# Mutating a minibinder against a surface-adhesin protein E-like domain

The binder covers a face of β-strands on its target, rich in aromatic and aliphatic side chains and bordered by loops and the start of a helix. The target is a surface-adhesin protein E-like domain-containing protein from Burkholderiaceae. Every structure and change in binding described here is computed, not measured.

Target sequence: MAATRQRRGLFLATILFITAIDAIAQPAWVRVAASPDVQVFVDAGSLKKDAHGLISVWTKTLYSSPQTDVEVHYTADMTLFVLDCKNARYGIAGGKFLDASGKVLSQFGGSVGKLEPILGSSKIDAVSRAVCGAESDNR

Starting binder, 68 residues: MRRVEITEAFDDLGSALSRRARELERRGASSEEIERELEAIAREEARRTKEPELRLFLRIFWRMASIP

Predicted structure:
């Protein structure tokens, strides 16, 4: 059976329940990259399209060991990415560094100026494949 | 540093890190080598600046631009 069958049947009859979960303001973390050191997740519920067609989305990185390289002891960060799906470019609009309890220890924000190319097979490429595919995806 | 100047610094550093990552990829560098090299550049630039937002930006940018 093809993978599309599992989504097709559930989407039409049962997925009203699953779609309602996705439509409510709950985080929908999807793991898009993993290595021994890190796991990267996308919050599918945070996805927004701006007036210029750029897509913003929150991601989360969980580290396998505590990190201290910004003078705080953090185990996760969250990043607000801006993606240009058509041109395969991205920028960073903000970030937060979190401890094990989920407390924000440090953060930054701002407007994104210049977008940069997404390098193939990079962690941001995994994010863009998940986000840009889902934006146009009925597959 | 004014907000506009911070954004321009983000753009300049993002472009530099992206160019270096592409160069290393073309040379066949491993993902670990690319990550170490981008981290080294980001640490050097973080040492040069007192702007805490730029330091946090550099930390995230080099990690996400690297190949897993």
């Amino acid at each position: 059976m093809a993978a599309t069958r599992q989504r097709r049947g559930l989407f039409l009859a049962t997925i009203l329940f699953i779609t309602a979960i996705d439509a409510i303001a709950q985080p929908a973390w999807v793991r898009v990259a993993a290595s021994p050191d890190v796991q990267v997740f996308v919050d599918a519920g945070s996805l927004k399209k701006d007036a210029h067609g750029l897509i913003s989305v929150w991601t989360k990185t969980l580290y396998s060991s505590p990190q201290t390289d910004v003078e705080v002891h953090y185990t996760a960060d969250m990043t607000l990415f801006v993606l240009d799906c058509k041109n395969a470019r991205y920028g960073i609009a903000g970030g937060k560094f979190l401890d094990a309890s989920g407390k924000v220890l440090s953060q930054f924000g701002g407007s994104v100026g210049k977008l940069e190319p997404i390098l193939g097979s990079s962690k941001i490429d995994a994010v863009s494949r998940a986000v840009c595919g889902a934006e146009s995806d009925n597959r | 540093m004014r907000r506009v100047e911070i954004t321009e610094a983000f753009d300049d550093l993002g472009s530099a890190l992206s160019r270096r990552a592409r160069e290393l990829e073309r040379r066949g560098a491993s993902s670990e080598e690319i990550e170490r090299e981008l981290e080294a550049i980001a640490r050097e630039e973080a040492r040069r600046t007192k702007e805490p937002e730029l330091r946090l930006f550099l930390r995230i940018f080099w990690r996400m631009a690297s190949i897993p």

The binder's third helix lies across target Phe81, Ile92, Phe97 and Phe108, while its first helix follows the target loop from Gly113 to Leu119. Each trial mutates the best design so far. Mutated residues always belong to the binder, and the partners they touch belong to the target.

Trial 1. Met64Phe replaces a third-helix residue resting on target Phe81, Lys123 and Ile124, and Pro68Ala replaces the last residue, beside Ser122 and Lys123. If both are engineered into this binder, the target is predicted to find it a far tighter partner, and they are kept. Phe64 retains methionine's contacts and adds target Val40, while Ala68 forms a backbone hydrogen bond with Ser121. Fuller hydrophobic packing, a freer tail or both may be responsible.

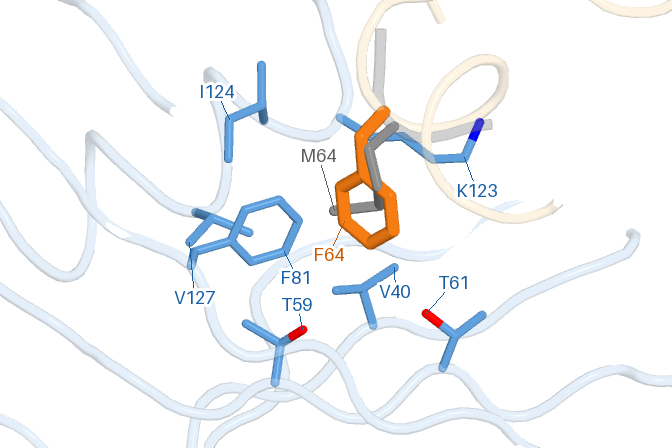
Met64Phe, with the old side chain gray, the new one orange, and target residues including Val40, Phe81 and Ile124 blue. Dashes in these pictures mark polar contacts in a single prediction; the text counts only contacts that most of the models share.

Trial 2. Ala21Val enlarges a first-helix residue grazing target Leu119, and Arg59Glu reverses a third-helix charge that pairs with Asp69 beside Phe97. From what the model says, the pair likely diminishes binding greatly. Val21 settles against Leu119, but Glu59 brings a negative charge close to Asp69, probably turning attraction into repulsion.

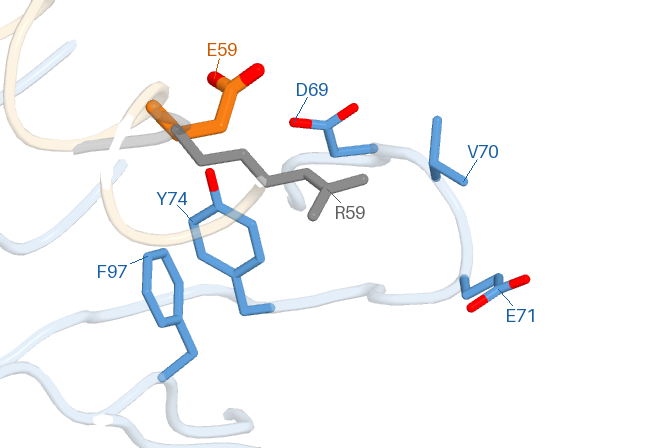
Arg59Glu with target Asp69, Glu71 and Phe97.

Trial 3. Asp11Glu lengthens a first-helix residue hydrogen-bonded to the backbone of target Lys114, and Arg63Gln neutralizes the salt-bridge partner of Asp37. Predicted binding verdict: greatly worsened. Glu11 bonds to Gly113 instead, and Gln63 lies against Lys123. Either the altered hold on the loop or the lost charge pair could explain this.

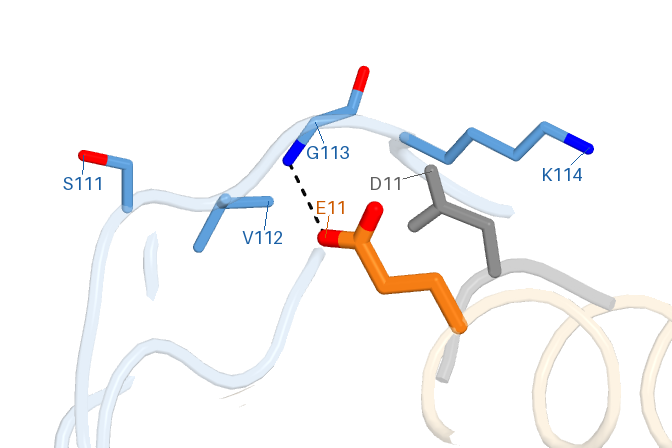
Asp11Glu with target Gly113 and Lys114.

Trial 4. In the third helix, Arg55Tyr changes a residue just reaching target Val70, and Phe61Asn removes a ring lying on Tyr90 and Ile92. With these built in, the target is expected to find the binder a far looser partner. Tyr55 hydrogen-bonds to Asp69 and Asn61 to Tyr90, but the binder shifts position. The polar bonds may be poor compensation for aromatic packing.

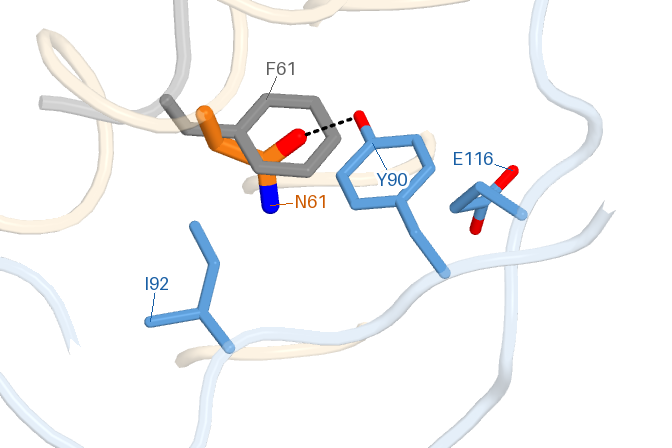
Phe61Asn with target Tyr90, Ile92 and Glu116.

Trial 5. Phe61Asn now accompanies Leu56His, at a third-helix position touching target Phe97 and Ser106 through Phe108. The model says these likely diminish binding greatly. His56 keeps both phenylalanine contacts and meets Gly95 and Lys96, while Asn61 scarcely reaches Tyr90 and Ile92. Both mutations put polar groups against a greasy surface, a plausible cost.

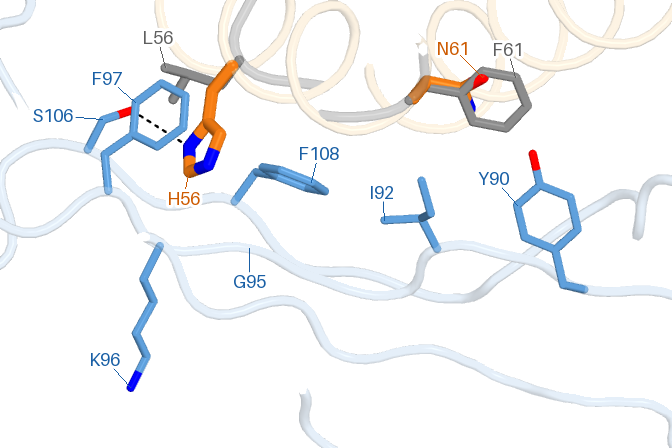
Leu56His and Phe61Asn with target Tyr90, Ile92, Phe97 and Phe108.

Trial 6. Glu25Leu replaces a first-helix residue resting on target Leu119, and Ala65Ile enlarges one brushing Tyr90, Leu119 and Ser122. Computed binding verdict: worsened. Leu25 finds no lasting partner and Ile65 packs no more closely than alanine, so the added hydrophobicity apparently buys little.

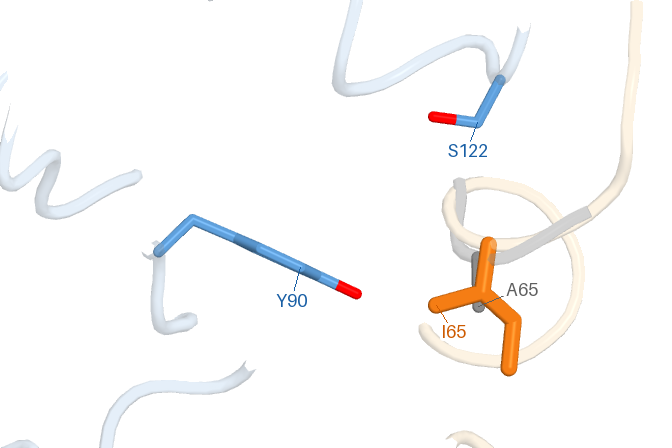
Ala65Ile with target Tyr90 and Ser122.

Trial 7. Ala65Ile returns with Phe64Met, which removes the ring from target Val40, Phe81, Lys123 and Ile124. If both are introduced, the target is predicted to find a much looser partner. Ile65 now leans on Tyr90, but Met64 misses Val40. This fits a preference for phenylalanine at 64, although neither mutation is tested alone.

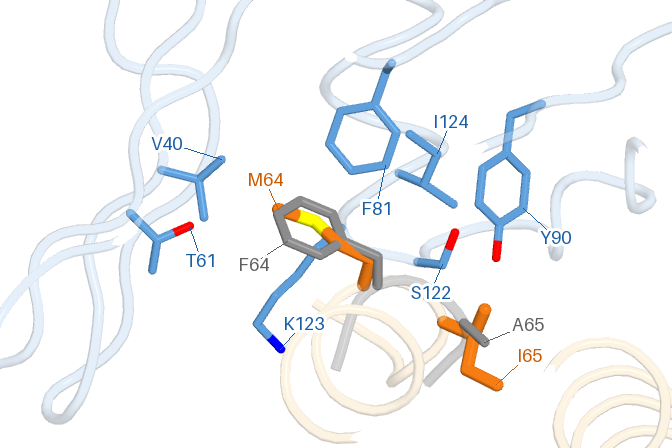
Phe64Met and Ala65Ile with target Val40, Phe81 and Tyr90.

Trial 8. Arg22Ile alters a first-helix residue skimming target Pro117 and Leu119, while Arg59Glu again replaces the partner of Asp69. According to the model, these likely diminish binding. Ile22 stays marginal, and Glu59 only grazes Tyr74. Losing the salt bridge and the Phe97 contact is the likeliest cause.

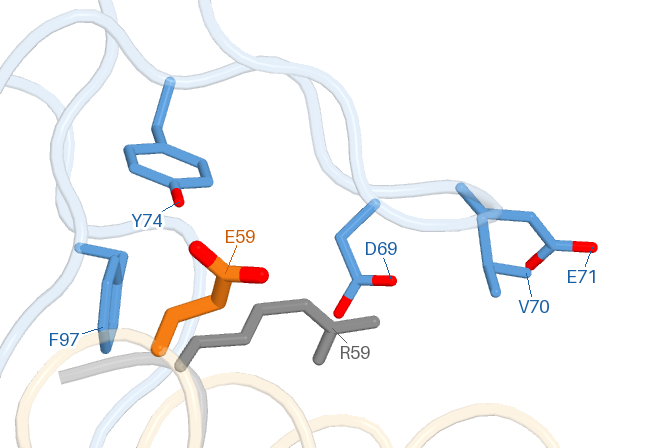
Arg59Glu with target Asp69, Tyr74 and Phe97.

Trial 9. Ile6Met changes a loop residue with no regular partner, and Ile67Ser a tail residue lying on target Leu119 and Ser121. Predicted binding verdict: improved, and both are carried forward. Met6 remains unengaged, while Ser67 makes a backbone hydrogen bond to Lys123. A small polar residue may suit this edge, though new contacts elsewhere, such as binder Arg22 on target Pro117, could also contribute.

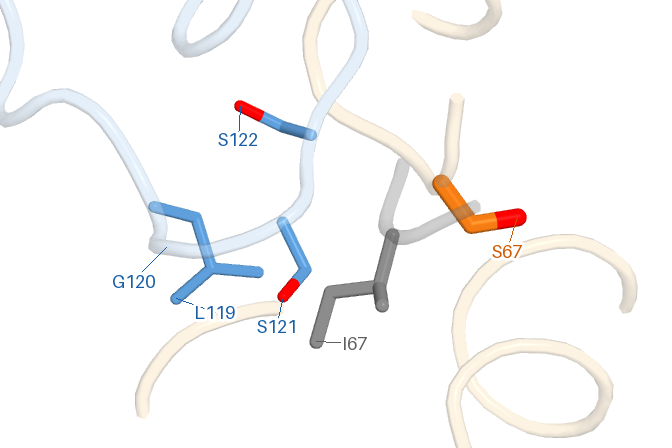
Ile67Ser with target Leu119 through Ser122.

Trial 10. Phe57Val shrinks a third-helix residue covering target Ile92 and Phe108, and Phe64Trp enlarges the ring beside Val40 and Phe81. With both installed, the target is expected to find the binder a far looser partner. Trp64 adds Thr59, Thr79 and Val127, but Val57 loses Ile92. The gap at 57 may outweigh those gains, or tryptophan may be too bulky.

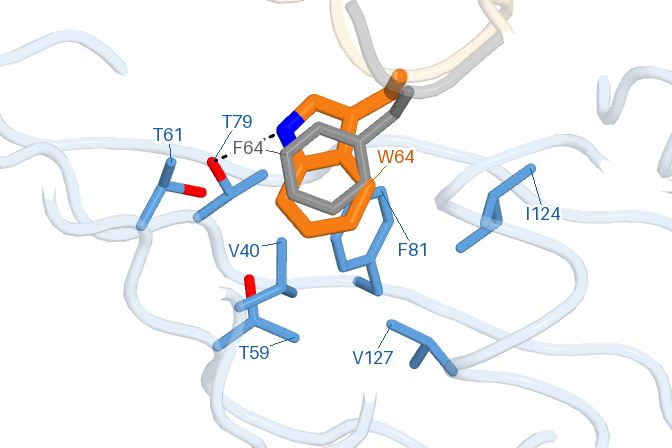
Phe64Trp with target Thr59, Thr79, Phe81 and Val127.

Trial 11. Leu56Glu replaces the leucine against target Phe97 and Phe108, and Ser67Asp the serine bonded to Lys123. From what the model says, these likely diminish binding sharply. No reliable bound arrangement emerges, so the new contacts are unknown. Burying a carboxylate among aromatic rings would plausibly be costly.

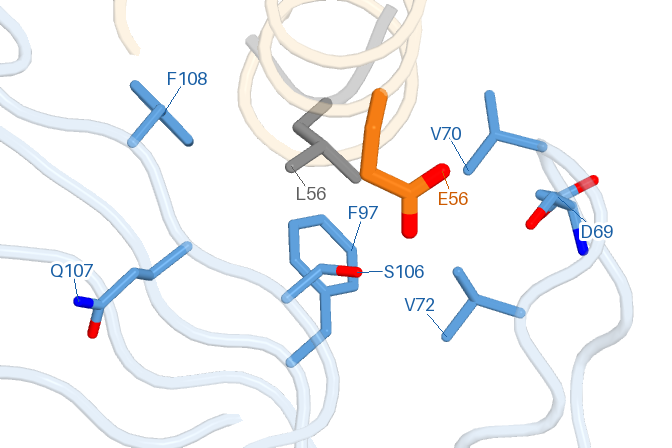
Leu56Glu, overlaid on the earlier design's pose, with target Val70, Phe97 and Phe108.

Trial 12. In the first helix, Ser15Arg replaces a residue hydrogen-bonded to target Lys114 and Glu116, and Ala21Trp one lightly touching Leu119. Modelled binding verdict: greatly worsened. Trp21 rests on Leu119, but Arg15 loses serine's bonds and neighbouring contacts disappear. The larger side chains may push the helix off the loop.

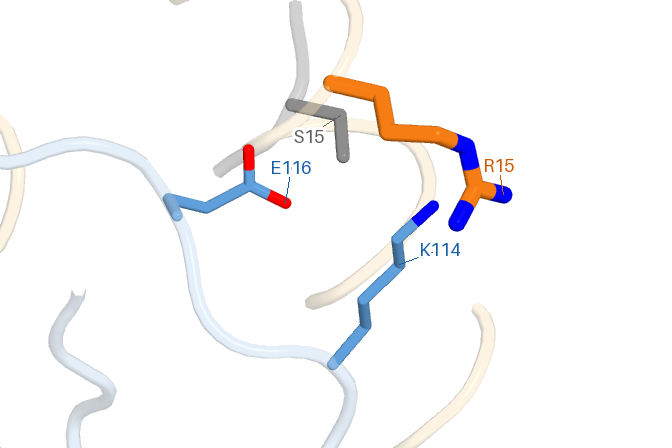
Ser15Arg with target Lys114 and Glu116.

Trial 13. Asp11His changes the residue against target Gly113 and Lys114, and Pro52Val a third-helix residue without a stable partner. If these are engineered in, the target is predicted to find a tighter partner, and both are kept. His11 bonds to the Ser111 backbone and lies along Val112 and Gly113, while Val52 brushes Glu71 and Val72. Histidine may fit the loop better, or removing proline may let the helix settle differently.

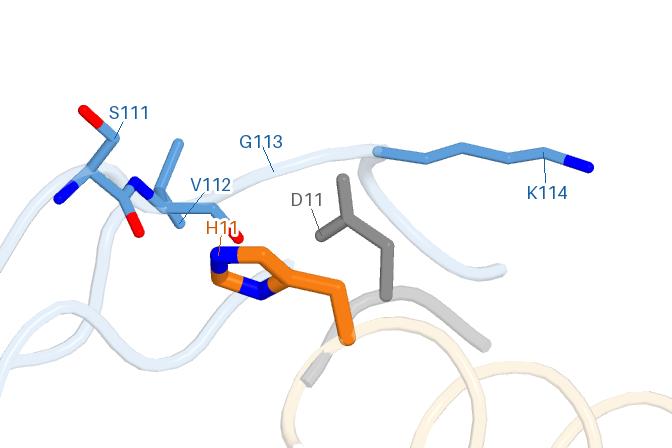
Asp11His with target Ser111 through Lys114.

Trial 14. Leu56Lys charges a position now among target Val70, Val72, Tyr74 and Phe97, and Phe64Ala removes the ring between Val40, Phe81, Ile124 and Val127. The model suggests these likely diminish binding greatly. Lys56 keeps Phe97 and bonds to Ser106, while Ala64 keeps only Phe81 and its backbone bond to Ile124. Lost hydrophobic packing is the probable cause.

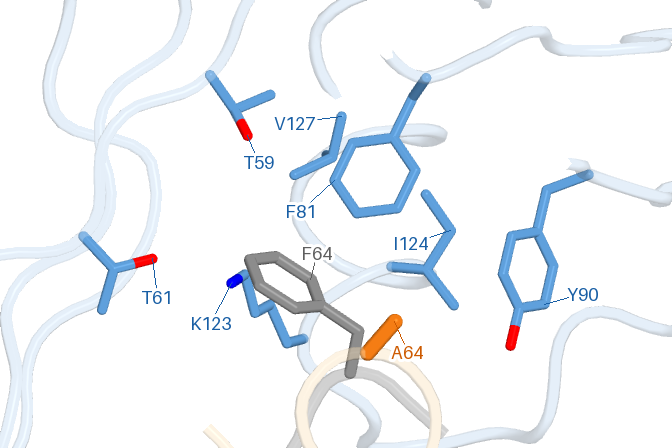
Phe64Ala with target Phe81, Ile124 and Val127.

Trial 15. Met1Val changes the first residue, which lies on target Val104, Ser106 and Gln107, and Trp62Phe a residue with no persistent contact. Predicted binding verdict: about steady, so the best design so far stands. Val1 touches Leu105 through Gln107, with a backbone bond to the latter, and Phe62 remains unengaged. One set of strand contacts seems to substitute for another.

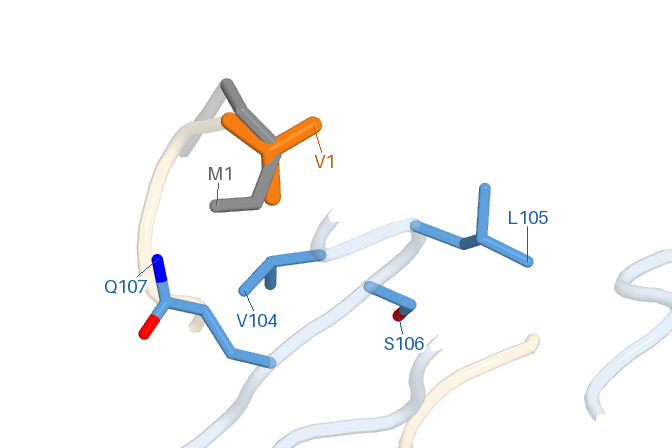
Met1Val with target Val104 through Gln107.

Trial 16. Leu56Ala trims the leucine between target Val70 and Phe97, and Phe57Asn replaces the ring on Ile92 and Phe108. With these in place, the target is expected to find a far looser partner. The binder cannot be placed with confidence, perhaps because adjacent hydrophobic anchors vanish together.

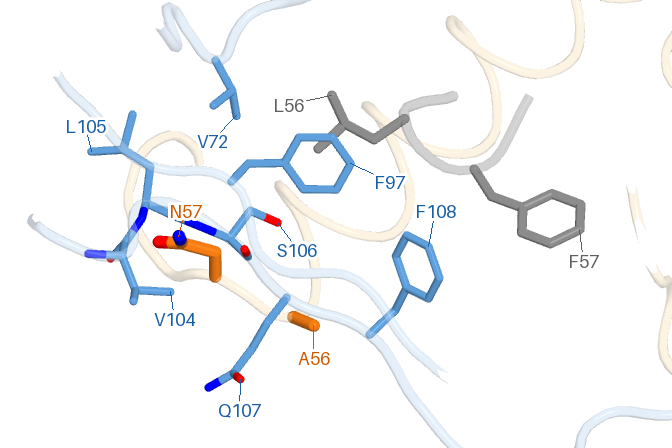
Leu56Ala and Phe57Asn, overlaid on the earlier design's pose, with target Val72, Phe97 and Phe108.

Trial 17. Arg2His alters a loop residue grazing target Gln107, and His11Leu replaces the hydrogen-bond partner of Ser111. From what the model says, these likely diminish binding greatly. His2 gains a backbone bond to Gln107, but Leu11 retains only Gly113. Leucine's side chain cannot hydrogen-bond to the loop, which may explain the loss.

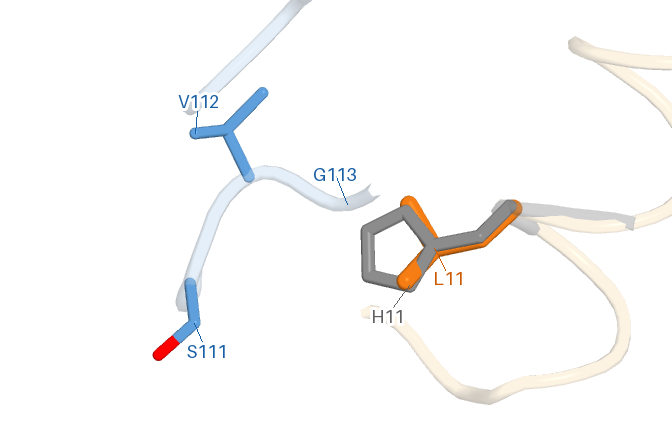
His11Leu with target Ser111, Val112 and Gly113.

Trial 18. Val52Tyr enlarges a residue at the fringe of target Glu71 and Val72, and Phe57His changes the ring covering Ile92 and Phe108. Computed binding verdict: greatly worsened. The complex is too uncertain to assign contacts. Histidine may be too polar for this patch, or tyrosine may crowd the loop.

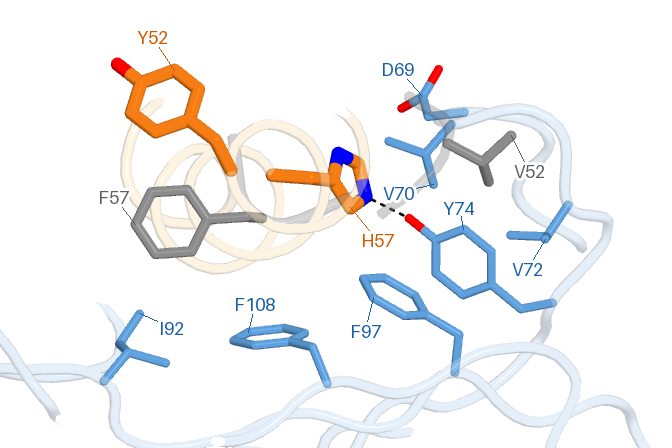
Phe57His and Val52Tyr with target Val72, Ile92 and Phe108.

Trial 19. Arg22Leu replaces the arginine against target Pro117, and Arg59Met the one paired with Asp69. If both are introduced, the target is predicted to find a much looser partner. No dependable placement results. Methionine cannot form the salt bridge, which again suggests that positive charge matters at 59.

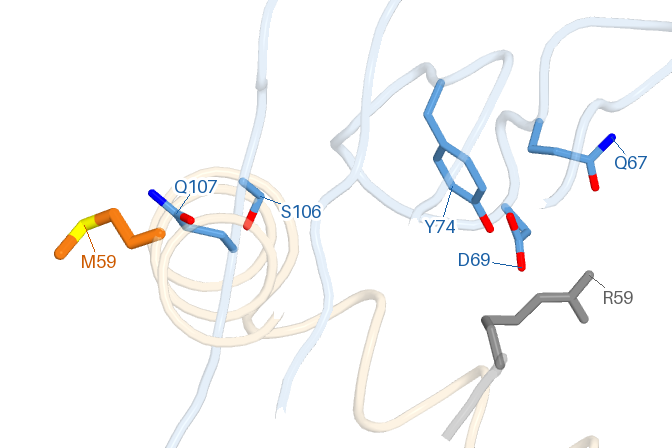
Arg59Met, overlaid on the earlier design's pose, with target Gln67, Asp69 and Tyr74.

The best design overall comes from trial 13 and is predicted to bind far better than the start, with a confidently modelled interface. It carries Ile6Met, Asp11His, Pro52Val, Met64Phe, Ile67Ser and Pro68Ala.

Final binder: MRRVEMTEAFHDLGSALSRRARELERRGASSEEIERELEAIAREEARRTKEVELRLFLRIFWRFASSA

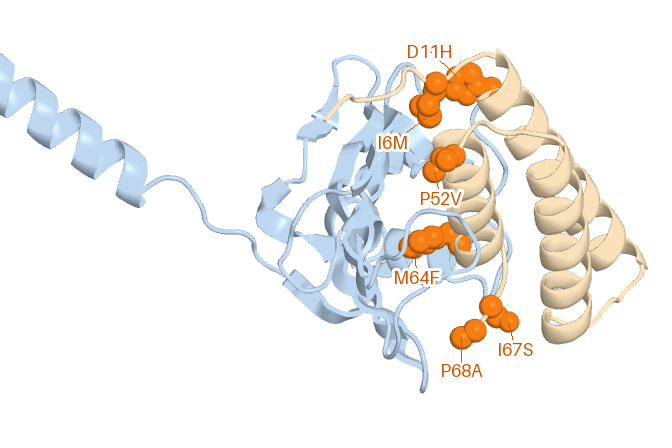
The whole final complex, with the target pale blue, the binder pale orange, and side chains that differ from the start as orange spheres.

Because the mutations come in pairs, preferences at single positions remain inferences. The predictions favor a hydrophobic face on the binder's third helix: Leu56 against target Val70 and Phe97, Phe57 on Ile92 and Phe108, Phe61 on Tyr90 and Ile92, and Phe64 among Val40, Phe81, Ile124 and Val127. Binder Ile60 shares this face but is untested.

Around that core, they favor a positive Arg59 opposite target Asp69, a hydrogen-bonding His11 at target Ser111, a small polar Ser15 at target Glu116, and small residues in the binder's tail. In the final model, binder Val4 and Met6 also pair their backbones with the target strand at Gln107 and Gly109. Binder positions 1 and 62 appear to tolerate conservative changes.

The predictions disfavor polar, charged or smaller residues in the hydrophobic core, loss of the positive charge at 59, and added bulk at 15, 21 or 65. Extra contacts alone, such as those of tryptophan at 64, do not ensure better predicted binding.